# Editing a nanobody against a cold shock domain protein

The starting design is a nanobody that sits with all three binding loops (CDRs) against a cold shock domain-containing protein from Gammaproteobacteria. All structures and binding effects here are computed, and confirming them would take experiments.

Target: MQRGDEYQPSDNLGGGEKTGSISDMVYSKGYGFIYSPGFDDNIFFHASGVEDNLFNDLHEGMDVCFSVERGNRGLVATGVKKV

Starting nanobody: QVQLVESGGGPVEAGGSLRLSCAASGRRLRPSLMAWFRQAPGKEREFLSVLRVNSGRASIADSVKGRFTMSRDPAKITVYLQMNGLKPEDTAVYYCAAGNPFPGFNVERPENYRDWGQGTQVTVSS

Numbering is sequential along each chain. In CDR1, Leu29 and Arg30 lie against the target's Glu60 and Tyr35. CDR2's Arg52 and Arg57 form salt bridges with target Asp41 and Asp40. In CDR3, Asn100 and Pro103 rest on target Phe33 and Phe44, while Arg114 pairs with Asp24.

Each candidate is compared with the reference, the best design so far. Edited residues are always the binder's.

## Arg30 to His, Arg52 to Tyr, Gly104 to Asn, Arg114 to Lys

Q: What follows from replacing three arginines and a CDR3 glycine?

A: Predicted binding is reduced, and the model cannot place the nanobody reliably. Tyrosine cannot reproduce Arg52's salt bridge to target Asp41, which may contribute.

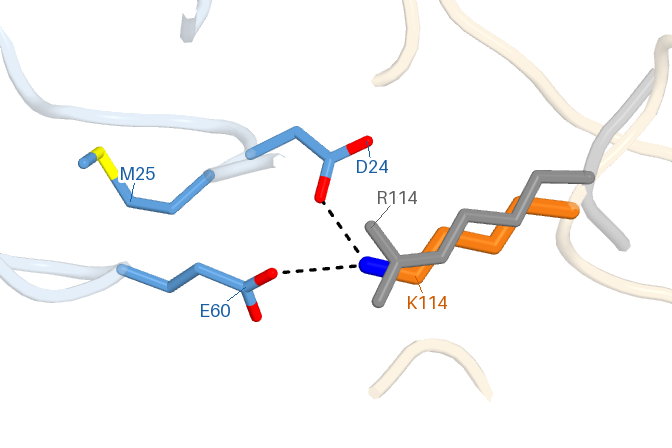
Arg114 to Lys with target Asp24, Met25 and Glu60; old side chains are gray, new ones orange and target residues blue. Here and below, any dashes link polar atoms that lie close in one sampled model; the text follows the consensus of the predictions, so the two can differ.

## Leu29 to Gly, Ser32 to Tyr, Asn100 to Gly

Q: How does the design respond to two new glycines and a bulky CDR1 ring?

A: The predicted effect is strongly negative, with no dependable pose. Ser32 and Asn100 both hydrogen-bond to target Asn42 in the reference, so disrupting that region is a plausible cause.

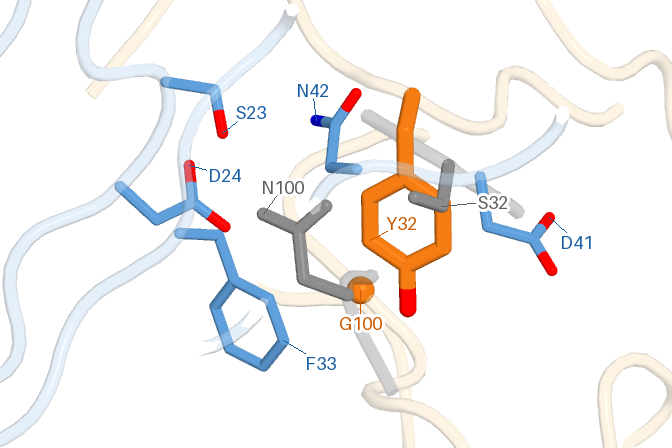
Ser32 to Tyr and Asn100 to Gly with target Phe33, Asp41 and Asn42.

## Asn100 to Arg, Phe102 to Gln

Q: What do a charge and an amide do in CDR3?

A: They are predicted to destabilize the complex greatly, leaving its arrangement uncertain. Arginine may fit poorly in Asn100's place against target Phe33, and glutamine removes a ring that grazes Tyr31, Phe33 and Phe44.

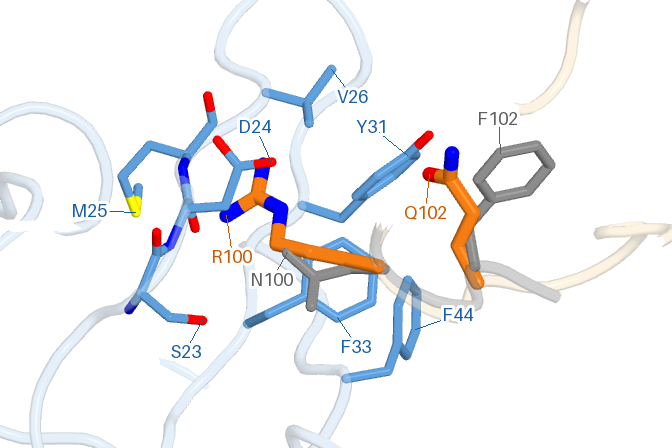
Asn100 to Arg and Phe102 to Gln, laid onto the earlier pose, with target Tyr31, Phe33 and Phe44.

## Arg30 to Lys, Asn54 to Asp

Q: What happens with similar-sized replacements in CDR1 and CDR2?

A: Predicted binding is sharply reduced, and no trustworthy pose emerges. Asn54 lies against target Asp40, so an aspartate there probably meets charge repulsion, although the lysine could also contribute.

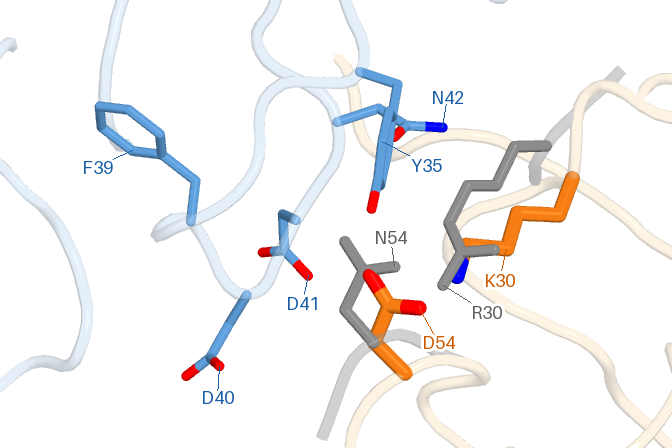
Asn54 to Asp and Arg30 to Lys with target Tyr35, Asp40 and Asn42.

## Ser32 to His, Arg57 to Lys, Gly104 to Leu

Q: What about one edit in each loop?

A: The predicted effect is strongly negative, and the placement is unresolved. Histidine, like the earlier tyrosine, may be too large for Ser32's spot against target Asn42.

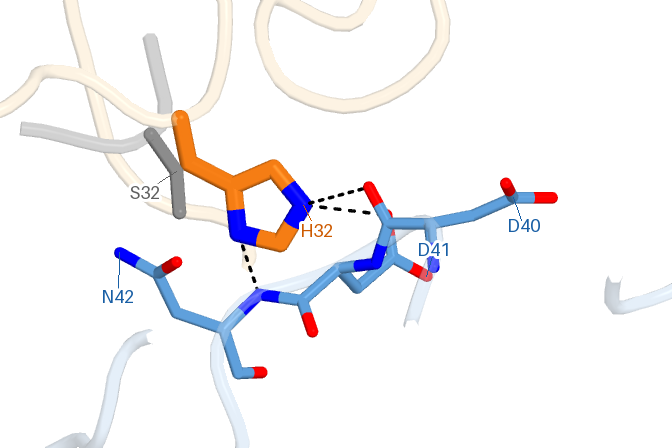
Ser32 to His with target Asp40, Asp41 and Asn42.

## Pro31 to Ile, Asn54 to Arg

Q: How does a CDR1 isoleucine fare alongside a CDR2 arginine?

A: Predicted binding is improved, and this candidate becomes the reference. The pose shifts. Arg54 keeps the packing on target Tyr35 and Asp40, and hydrogen-bonds to Asn42 and Asp40's backbone in place of Phe39's. Its charge plausibly suits this acidic loop. Ile31, like the proline, only brushes Asn42, but may affect loop shape.

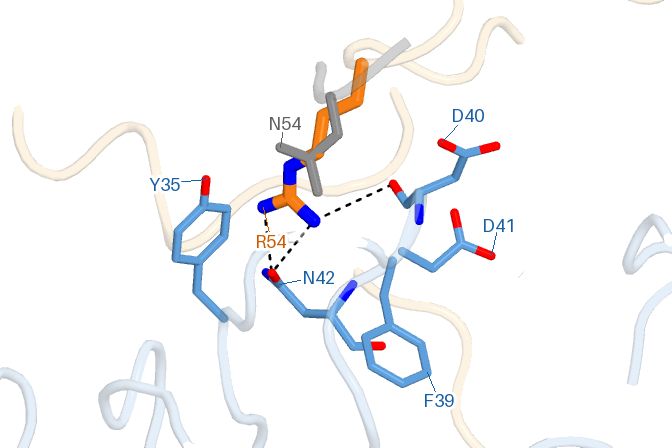
Asn54 to Arg with target Tyr35, Phe39, Asp40 and Asn42.

## Leu29 to Phe, Pro101 to Leu, Gly104 to Glu, Phe105 to His

Q: What comes of a CDR1 ring combined with three CDR3 edits?

A: They are predicted to stabilize the complex, and all four are carried forward. Phe29 retains leucine's contacts with target Tyr35 and Asn42, Leu101 loosens from Asp41, and Glu104 and His105 merely skim Arg73. These contacts hardly explain the gain. The pose moves, however, and the new reference has Arg30 paired with target Asp24 and Phe102 seated on Tyr31, Phe33 and Phe44.

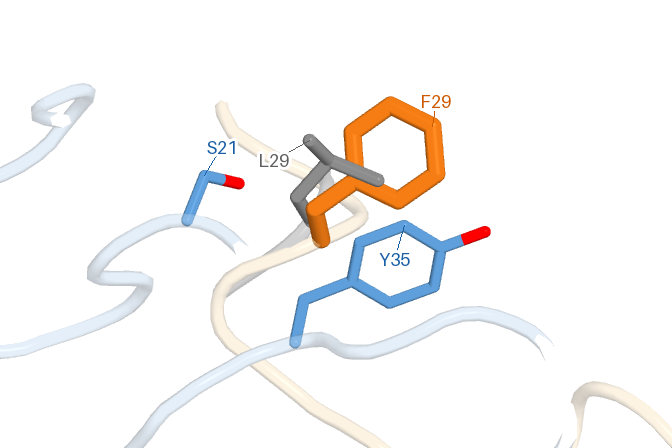
Leu29 to Phe with target Ser21 and Tyr35.

## Phe29 to Leu, Arg30 to Leu

Q: What do neighbouring leucines do in CDR1?

A: Predicted binding is essentially unchanged, so the reference stays. Leu29 still meets target Tyr35, Leu30 still rests on Asp24, and both backbones keep bonding to Asn42. Arg30's salt bridge to Asp24 disappears, suggesting it is dispensable here.

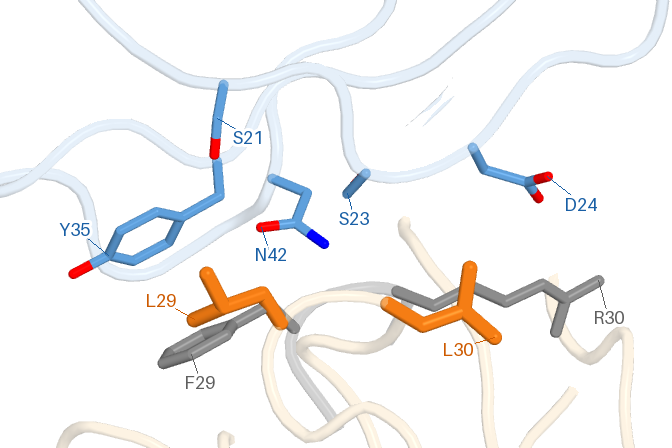
Arg30 to Leu and Phe29 to Leu with target Asp24, Tyr35 and Asn42.

## Ser32 to Gly, Glu108 to Asp

Q: What is the effect of shortening side chains in CDR1 and CDR3?

A: The predicted effect is negative. Gly32 gives up serine's packing on target Asp41 and Asn42 and its hydrogen bond, while Phe29 leaves Tyr35. Position 108 has no lasting target contact either way, but an indirect effect remains possible.

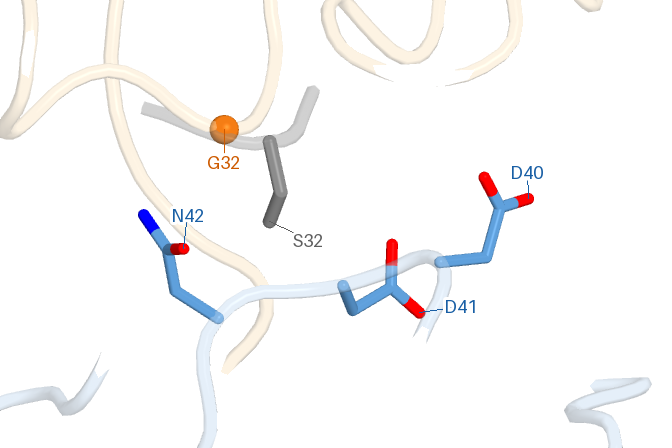
Ser32 to Gly with target Asp41 and Asn42.

## Arg54 to Asn, Glu104 to Gly

Q: How does restoring these two starting residues play out?

A: Predicted binding is reduced. Asn54 bonds to the backbone of target Phe39 and Asp40 instead of to Asn42, and position 104 remains at Arg73's fringe. As the pose shifts, Phe29 loses Tyr35 and Arg30 its salt bridge. Either reversion could be responsible.

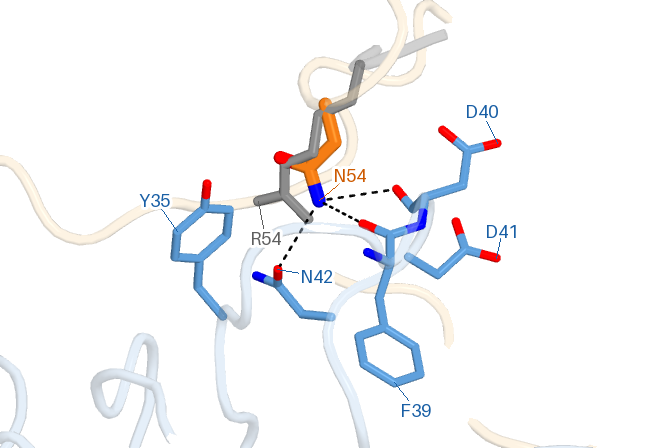
Arg54 to Asn with target Tyr35, Phe39, Asp40 and Asn42.

## Arg27 to Asn, Arg30 to Tyr, Asn100 to Gln

Q: What if CDR1 loses two charges and position 100 grows longer?

A: The edits are predicted to destabilize the complex. Salt bridges from Arg27 to target Glu60 and from Arg30 to Asp24 vanish. Gln100 adds hydrogen bonds to Ser23 and Asp24, but Phe29 and Ser32 lose theirs to Asn42, so the additions apparently do not compensate.

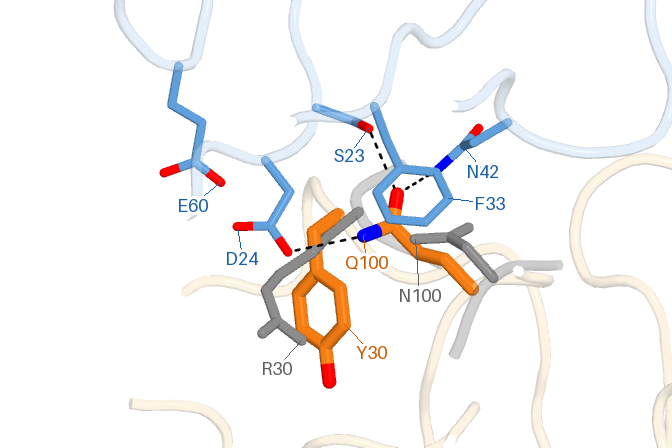
Asn100 to Gln and Arg30 to Tyr with target Ser23, Asp24, Phe33 and Asn42.

## Ile31 to Pro, Leu101 to Pro, Phe102 to Tyr, Glu104 to Gly

Q: What do three reversions and an added hydroxyl produce?

A: The predicted effect is negative. Pro101 regains target Asp41, but Tyr102 holds only Tyr31 and Phe44, losing Phe33. Positions 31 and 104 remain peripheral, while Phe29 slips off Tyr35. Poorer aromatic packing may be part of the cost.

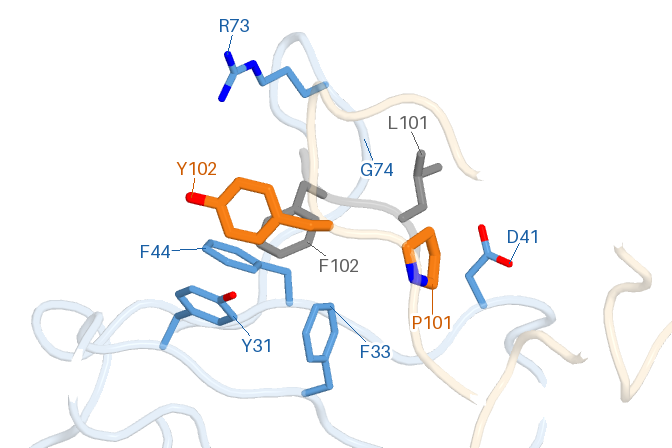
Phe102 to Tyr and Leu101 to Pro with target Tyr31, Phe33, Asp41 and Phe44.

## Arg27 to Asn, Pro103 to Tyr

Q: How does a CDR1 amide fare with a large ring in CDR3?

A: Predicted binding is reduced, and the pose changes. Pro103 nestles against target Phe44 and Val76, with backbone hydrogen bonds to the Asn72–Gly74 loop, whereas Tyr103 only grazes Arg73. Proline's compact, rigid ring probably suits this site, though Asn27 also forfeits the Glu60 salt bridge.

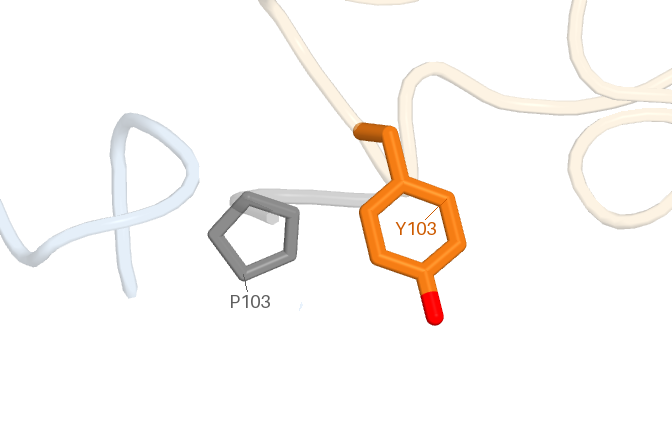
Pro103 to Tyr, with the old binder laid onto the new pose and no target residue near enough to draw.

## Ser32 to Gly, Arg57 to Ser, Asn112 to Asp

Q: What happens when Gly32 comes with edits in CDR2 and CDR3?

A: Predicted binding is improved, making this the reference. Gly32 again sheds serine's contacts, Ser57 loses the salt bridge to target Asp40, and Asp112 has no persistent contact. The gains lie elsewhere: Arg54 packs against Asp40, Pro103 against Gly74, and Glu104 hydrogen-bonds to Asn72. Given the earlier Gly32 candidate, glycine's effect may depend on its companions.

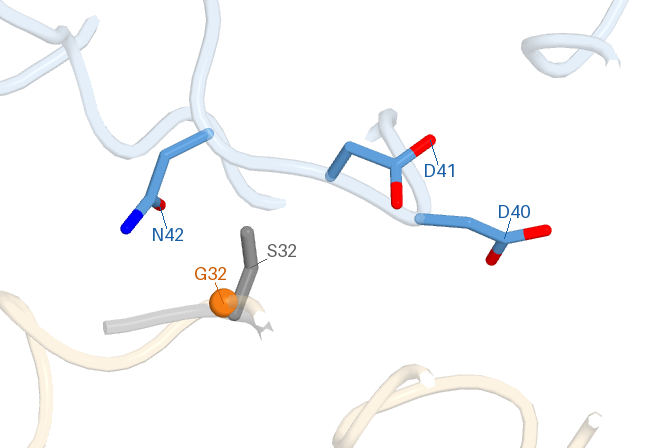
Ser32 to Gly with target Asp40, Asp41 and Asn42.

## Arg52 to Lys, Glu104 to Gly, His105 to Phe, Glu108 to Asp

Q: What results from a CDR2 lysine plus three CDR3 edits?

A: The predicted effect is strongly negative. Lys52 preserves the salt bridge to target Asp41, and positions 105 and 108 stay marginal. Gly104, however, loses glutamate's hydrogen bonds to Asn72. In the shifted pose Pro103's backbone bonds also break, suggesting that Glu104 helps secure this stretch.

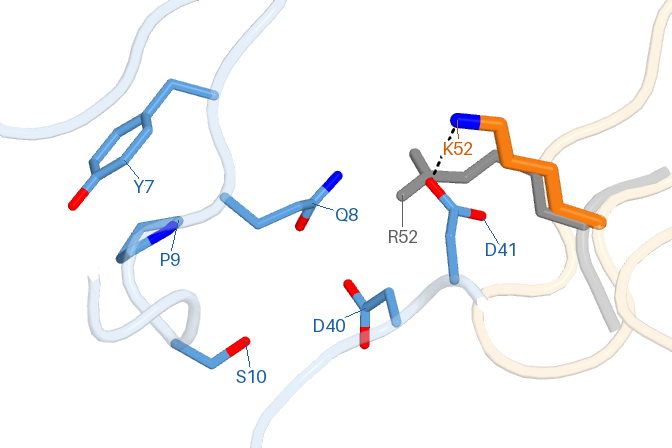
Arg52 to Lys with target Tyr7, Asp40 and Asp41.

## Phe29 to Ala, Arg30 to His, Val50 to Leu, Pro103 to Gly

Q: How do three smaller residues combine with a larger one in CDR2?

A: They are predicted to destabilize the complex severely. The nanobody shifts, Ala29 leaves target Tyr35, and His30 reaches Tyr35 but loses salt bridges to Asp24 and Glu60. Leu50 stays off the interface. Flexible Gly103 loses proline's packing and backbone bonds, again pointing to that ring's value.

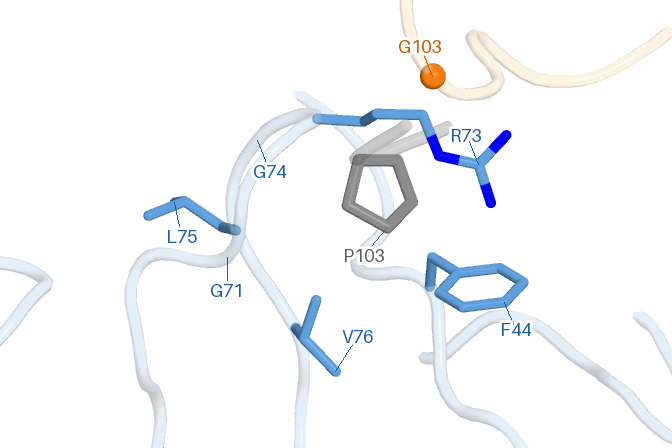
Pro103 to Gly with target Phe44, Arg73, Gly74 and Val76.

## Val50 to Thr, Phe102 to Leu, Glu108 to Asp, Glu111 to Asp

Q: What does leucine at 102 do alongside three edits outside the main interface?

A: Predicted binding is reduced. Leu102 still meets target Tyr31, Phe33 and Phe44, perhaps less snugly than a flat ring, and Pro103 loses Gly74. Of the other edits, only Asp111 brushes the target, at Lys29. The contacts leave the cause unclear.

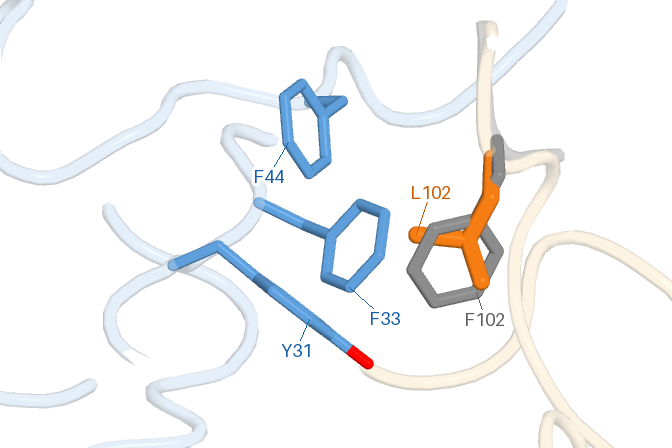
Phe102 to Leu with target Tyr31, Phe33 and Phe44.

## The resulting design

The best design is the reference made by Ser32 to Gly, Arg57 to Ser and Asn112 to Asp, which also carries Phe29, Ile31, Arg54, Leu101, Glu104 and His105. Its predicted binding is greatly improved over the start, with a confidently modelled interface.

Final nanobody: QVQLVESGGGPVEAGGSLRLSCAASGRRFRIGLMAWFRQAPGKEREFLSVLRVRSGSASIADSVKGRFTMSRDPAKITVYLQMNGLKPEDTAVYYCAAGNLFPEHNVERPEDYRDWGQGTQVTVSS

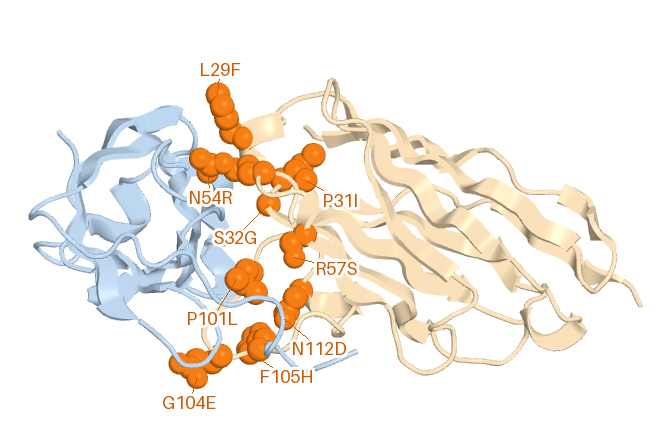
The final complex, with the target pale blue, the binder pale orange and side chains that differ from the start as orange spheres.

## What this target wants

Because the edits come in groups, single-position preferences are inferences. The predictions favor Phe102 on the target's aromatic patch of Tyr31, Phe33 and Phe44, flanked by Asn100 bonding to Asn42 and a rigid Pro103 against Phe44 and Val76. Glu104 adds hydrogen bonds to target Asn72.

They also favor positive side chains facing the target's acids: Arg52 at Asp41, Arg54 near Asp40, Arg27 at Glu60 and Arg114 at Asp24. Position 29 suits phenylalanine or leucine against target Tyr35. Some salt bridges appear expendable, including those of Arg30 and Arg57.

The predictions argue against a negative charge at binder position 54, bulky rings at 32, glycine at 104, and replacing Asn100, Phe102 or Pro103.